# Mutational analysis of a minibinder against F-type ATPase subunit delta

The starting design was a 72-residue, four-helix minibinder modelled against F-type ATPase subunit delta from the Microgenomates group, or possibly one domain of it. All structures were computed, so every effect on binding described here is a prediction, not a measurement.

Target: MNRKQIEKLVCLSYTKGRLDEVKVQKISRILSKRLLKEYIKFLKRYEQKNKLIIVISQSDPKEIIKIRKHYEKIFPKKNIVFQEDKTLIGGIKIIDNDKIYEFSLKGIFGELINNQTL

Starting design: SSEAEEFAEEIIEVLGISREELARRVQSHADAAARRRARGEEEDEDEELVELARDFPGDVSARVLLRALRAQ

The two are predicted to dock like this:
Amino acid sequence: MNRKQIEKLVCLSYTKGRLDEVKVQKISRILSKRLLKEYIKFLKRYEQKNKLIIVISQSDPKEIIKIRKHYEKIFPKKNIVFQEDKTLIGGIKIIDNDKIYEFSLKGIFGELINNQTL
Amino acid sequence: SSEAEEFAEEIIEVLGISREELARRVQSHADAAARRRARGEEEDEDEELVELARDFPGDVSARVLLRALRAQ
């Protein structure tokens, strides 16, 4: 089984853009241990690319809902996950795969207002 | 169900295997799982596979991945 076949199996593991546990289990059952390792490695890389981690200093459910809705519109294919980091001094840190972006809350709200007028 | 059959057809197409071979692999997995269950055995897993499953960043739980690894 070659790299292209493994990549296609990874793509088959998704339902409506989200990783499907049932499909992963079914695919895993038909792979040898060696091929299963390759499949999980590729699946892991693909999930890393599809994941957007939003780091906030305080977990406020109402703010989380607003931030999620905002970034879901910008990154509709990303799976948004929140993390709390109390060492974060104000603002939001966004981790997109291996890229890290840091924003002030003031700037983020300004961006939201400007995008609505554009 | 028709969804399961459709998914099986997609796997067959990707792997270039016969429907009979797919069925054989699925049955072989089921037989191996039944034998382990009957023996009550638990073997040490491949540490690389355990690490891969443990630190998985997605929505799939480590439990699902570890179960798949143990079935091999």

Binder helix 1 lay against target L9, L12 and I27, and helix 2 against target R29 and I30. Helix 3 presented acidic residues to target K37 and K41. Binder F56, in the following loop, rested among target L19, I40, L43, K44 and E47, while helix 4 reached target E21, L36 and I40. Each variant was built on the baseline, the best design up to that point. All mutations were in the binder.

## 1. F7R and H29Q

In the prediction, F7R with H29Q appeared to compromise binding severely. F7 had sat among target L12, K23, K26 and I27, and H29 against target R29, but the variant had no reliable pose. An arginine beside two lysines may have been repelled, although H29Q could also have contributed.

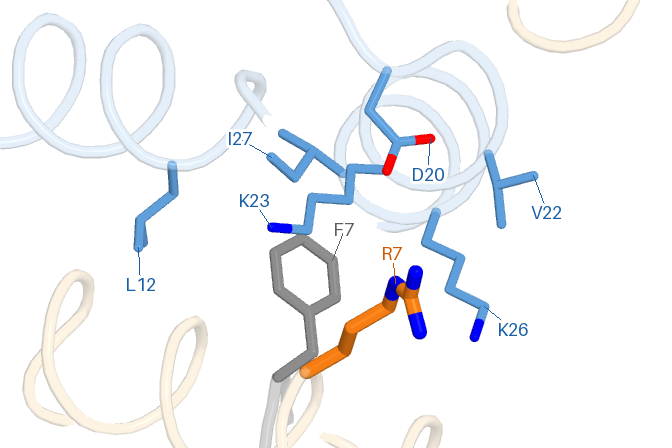
F7R near target L12, K23, K26 and I27, with the old side chain gray, the new one orange and target residues blue. Throughout, dashed lines are the polar contacts of just the one model drawn; the text follows the consensus of the predictions, so the two can differ.

## 2. L15Y and D46M

Predicted affinity following L15Y and D46M fell far below the baseline. L15 had contacted target M1 and L9, and D46 had formed a salt bridge with target K37. The variant could not be placed with confidence. Crowding by tyrosine and loss of the charge pair were both plausible causes.

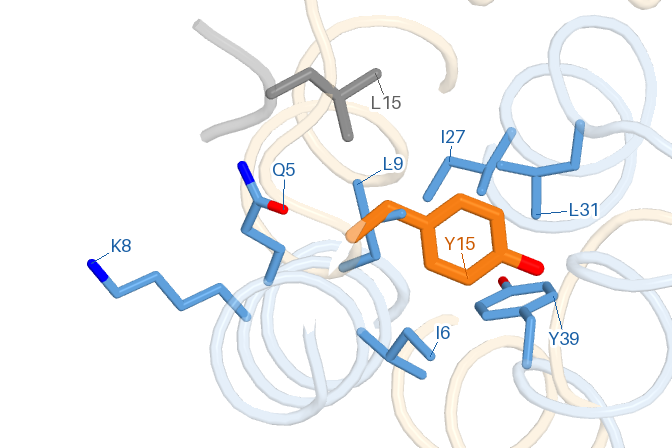
L15Y, laid onto the earlier design's pose, near target Q5, L9 and I27.

## 3. V14E and D59S

The V14E/D59S variant was expected to lose affinity. V14 had nestled against target Q5, K8, L9 and L12, whereas D59 only grazed target E47. No dependable pose emerged, perhaps because a carboxylate was ill suited to lie beside two leucines.

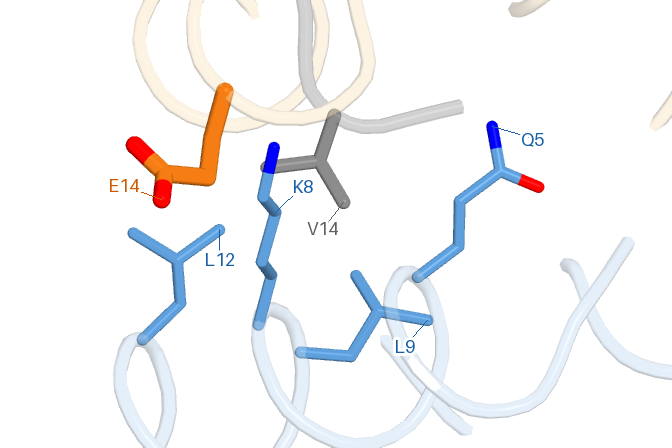
V14E beside target Q5, K8, L9 and L12.

## 4. F7Y and L49F

F7Y with L49F was predicted to be strongly affinity-reducing, and the binder's placement became uncertain. Tyrosine added a hydroxyl to the ring that had met target L12 and I27, and phenylalanine enlarged a helix 3 residue that had lain along target K33 and K37. Their effects could not be separated.

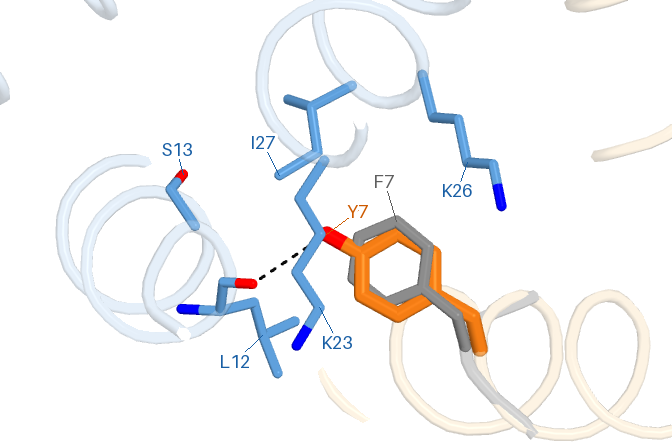
F7Y among target L12, K23, K26 and I27.

## 5. F7M and L49I

As modelled, F7M with L49I appeared to weaken binding greatly, again leaving no trustworthy pose. Both replacements were hydrophobic, so shape may have mattered: methionine lacks a flat ring to set against target L12 and I27, and β-branched isoleucine might fit differently along target K33 and K37.

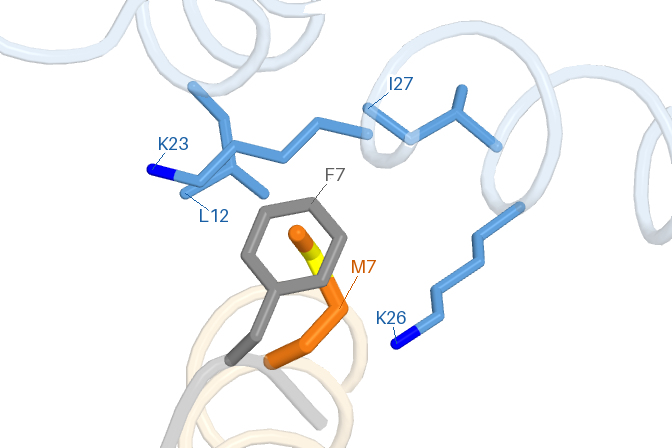
F7M among target L12, K23, K26 and I27.

## 6. V14Y and L69F

Computed affinity after V14Y and L69F decreased sharply. V14 had met target L9 and L12, and L69, in helix 4, target L36 and I40. Aromatic rings may have been too large for either site, but the complex was too uncertain to show this.

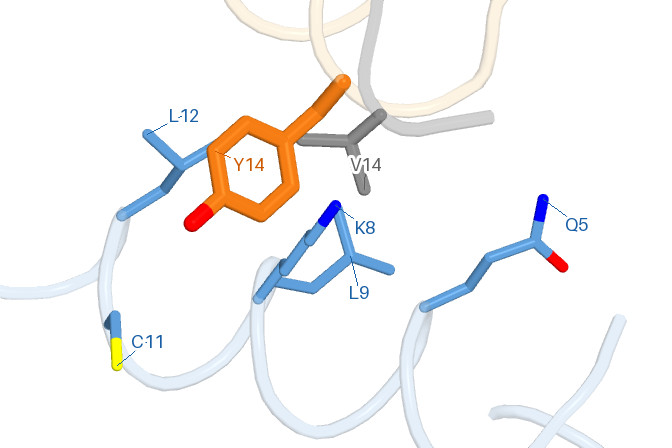
V14Y, laid onto the earlier design's pose, near target Q5, K8, L9 and L12.

## 7. I11L and D55Q

The I11L/D55Q variant was predicted to gain affinity. I11 had only brushed the target, whereas L11 settled against target I27 and I30, suggesting that leucine reached this hydrophobic patch better. Position 55 exchanged a faint contact with target K44 for one with target Q83. Elsewhere, binder R67 gained a salt bridge to target E21, while a few contacts lapsed. Neither mutation could be credited alone, and both entered the baseline.

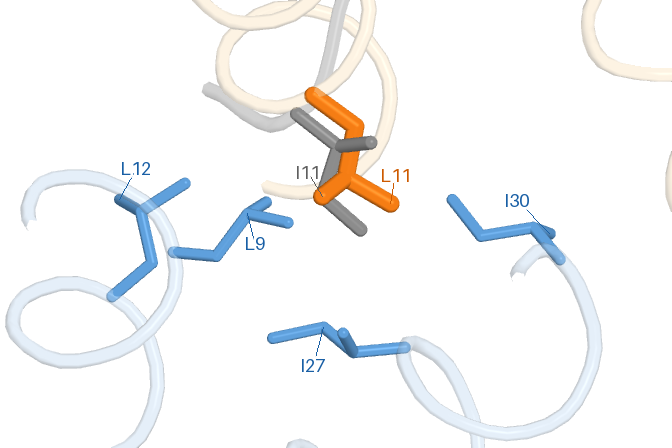
I11L facing target L9, L12, I27 and I30.

## 8. E10M and E48A

E10M with E48A was affinity-reducing in the prediction. M10 kept the helix 1 contact with target L12. In this baseline, E48 had formed a salt bridge with target K44 and a hydrogen bond with target Q48. Alanine could make neither, which was the likelier source of the loss.

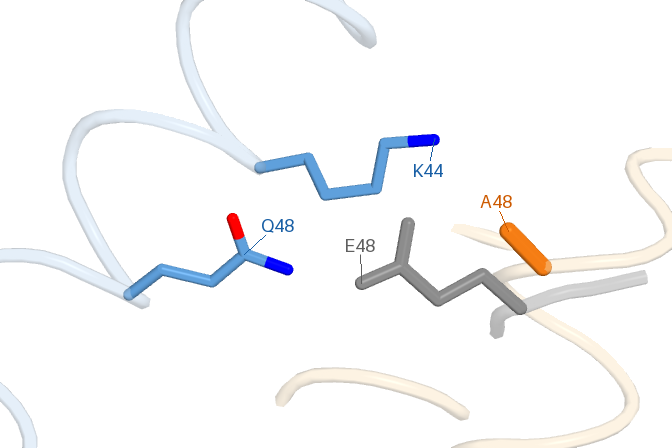
E48A opposite target K44 and Q48.

## 9. E10L and V64Y

E10L with V64Y appeared neutral for modelled binding. L10 still met target L12. V64 had contacted target L19, E21 and V24, of which tyrosine retained only E21. Gains along binder helix 3 may have offset this. The baseline was unchanged.

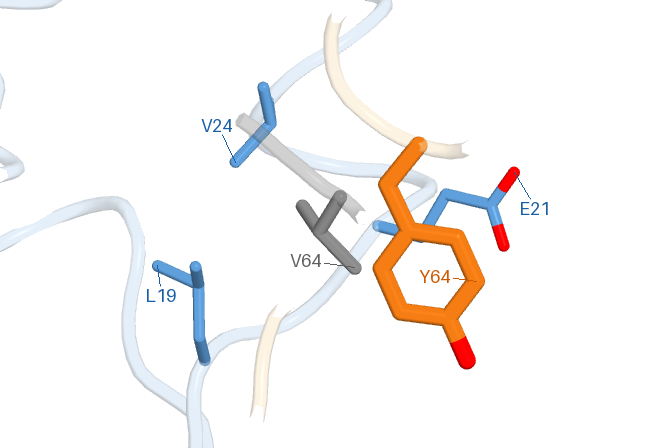
V64Y near target L19, E21 and V24.

## 10. V26N and D46L

Predicted affinity following V26N and D46L increased, and both were carried forward. Position 26, in helix 2, remained at the fringe of target R29 and I30. L46 gave up a salt bridge to target K44 and found no stable partner. These contacts did not explain the gain, although binder E48 and L52 now lay against target K37, hinting that helix 3 had resettled.

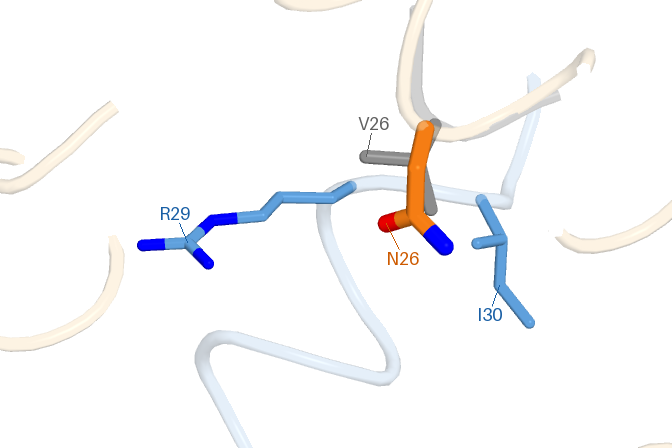
V26N near target R29 and I30.

## 11. F56M and R67M

The F56M/R67M variant was expected to bind less tightly than the baseline. F56 had spanned target I40, L43, K44 and E47, but methionine reached only K44. M67 still touched target E21 but could not form a salt bridge, a role that binder R63 took up. That compensation made the missing ring the more probable cause.

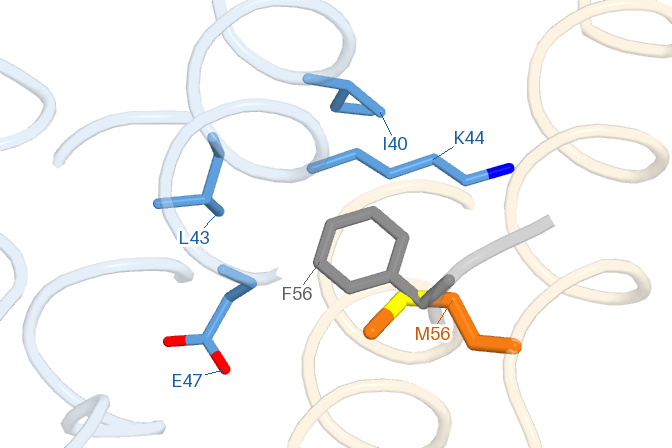
F56M beside target I40, L43, K44 and E47.

## 12. Q55G and G58L

Q55G with G58L was predicted to be markedly affinity-reducing. Q55 had by now been hydrogen-bonded to target K44, and G58 had lain just within reach of target K51. Neither replacement held a lasting contact, and binder L49 lost target L36 and K37. Glycine may have loosened the end of helix 3, or leucine may have strained the adjoining loop.

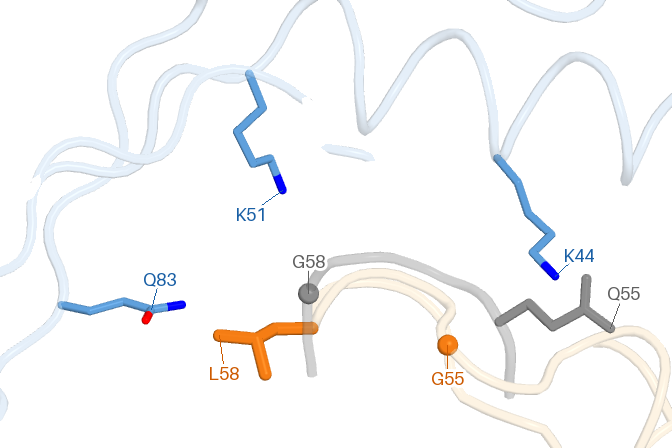
Q55G and G58L near target K44, K51 and Q83.

## 13. F7Y and H29Y

In the model, F7Y with H29Y appeared to impair binding severely. F7 had rested on target K23, K26 and I27, and H29 on target R29, but the variant yielded no credible pose. Every replacement of F7 had fared poorly, suggesting a preference for phenylalanine, although each came with a second mutation.

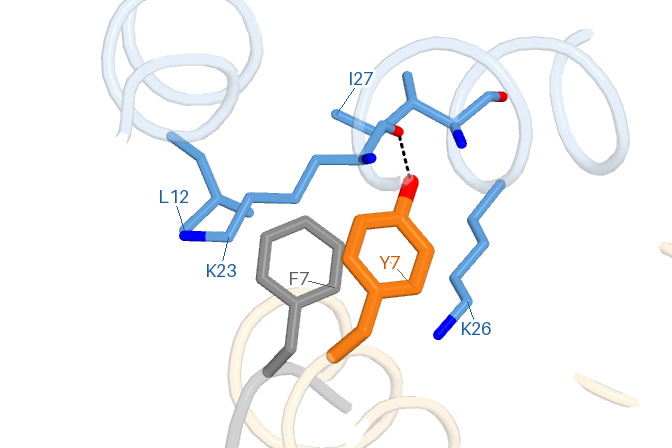
F7Y beside target L12, K23, K26 and I27.

## 14. E48L and Q55F

Computed affinity after E48L and Q55F dropped steeply. E48 had paired with target K33 and K37, whereas L48 only skimmed target I40. F55 stayed against target K44 without the hydrogen bond. The binder shifted, and its L49 and L52 lost target K37, suggesting that the polar contacts had helped to position helix 3.

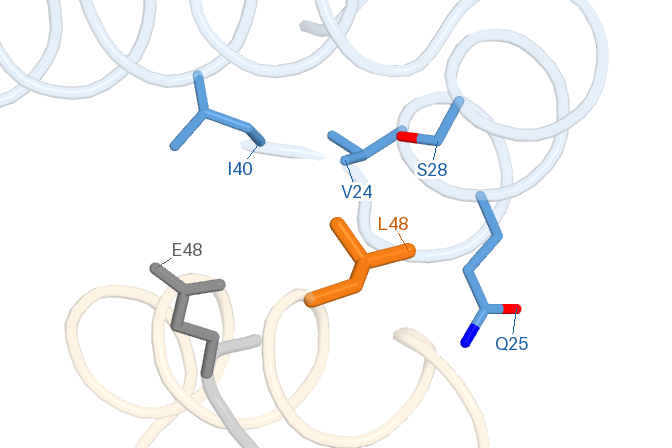
E48L, with the old binder laid onto the new pose, near target V24, Q25, S28 and I40.

## 15. N26A and V60E

The N26A/V60E variant was predicted to gain affinity, and it became the baseline. A26 remained marginal to target R29 and I30. V60 had lacked a consistent contact, while E60 lightly touched target R18, and binder D59 gained a backbone hydrogen bond to target Q83. Alanine's helix propensity or glutamate's attraction to arginine may have helped, but the contacts were too slight to decide.

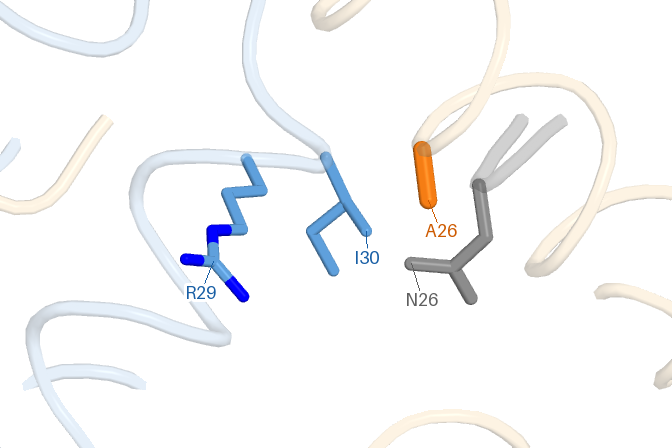
N26A near target R29 and I30.

## 16. L49F and G58S

L49F with G58S was predicted to be affinity-neutral and was not retained. L49 had only loosely approached the target in this baseline, whereas F49 lay against target L36, K37 and I40. Binder L52, however, lost target K37, so one contact may simply have displaced another. S58 remained peripheral, near target K51 and Q83. This tolerance of L49F pointed to F7Y as the liability in variant 4, though the backgrounds differed.

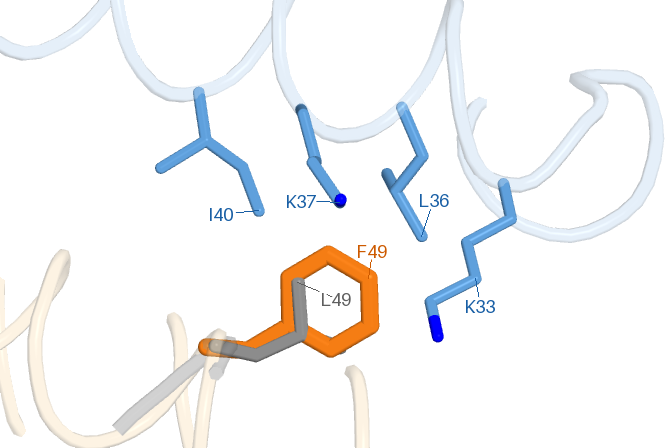
L49F against target K33, L36, K37 and I40.

## Final design and interface preferences

The best design was variant 15, carrying I11L, V26A, D46L, D55Q and V60E relative to the start. Its predicted binding was far better than that of the starting design, and its interface was modelled with confidence.

Final design: SSEAEEFAEELIEVLGISREELARRAQSHADAAARRRARGEEEDELEELVELARQFPGDESARVLLRALRAQ

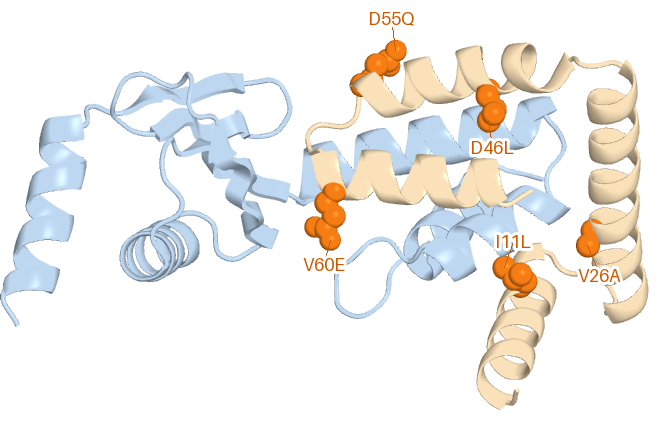
The final complex, with the target pale blue, the binder pale orange and side chains that differ from the start as orange spheres.

Because mutations came in pairs, preferences at single positions remained inferences. The predictions favored a closely fitted hydrophobic face on binder helix 1, with phenylalanine at 7, leucine at 11 and 15, and valine at 14, covering target L9, L12 and I27. They also favored phenylalanine at binder 56, against target I40, L43 and K44, with binder L52, L65 and L69 covering target L36 and I40.

Around these patches, the models favored polar partners: binder E48 for target K37 and nearby lysines, binder Q55 for target K44, and binder R67 for target E21. Binder positions 10, 26, 46, 49, 60 and 64 allowed more latitude, and the salt bridge from 46 was dispensable. The predictions argued against replacing F7 or F56, placing charge at 14, putting aromatic bulk at 14, 15 or 69, and removing the polar side chains at 48 and 55.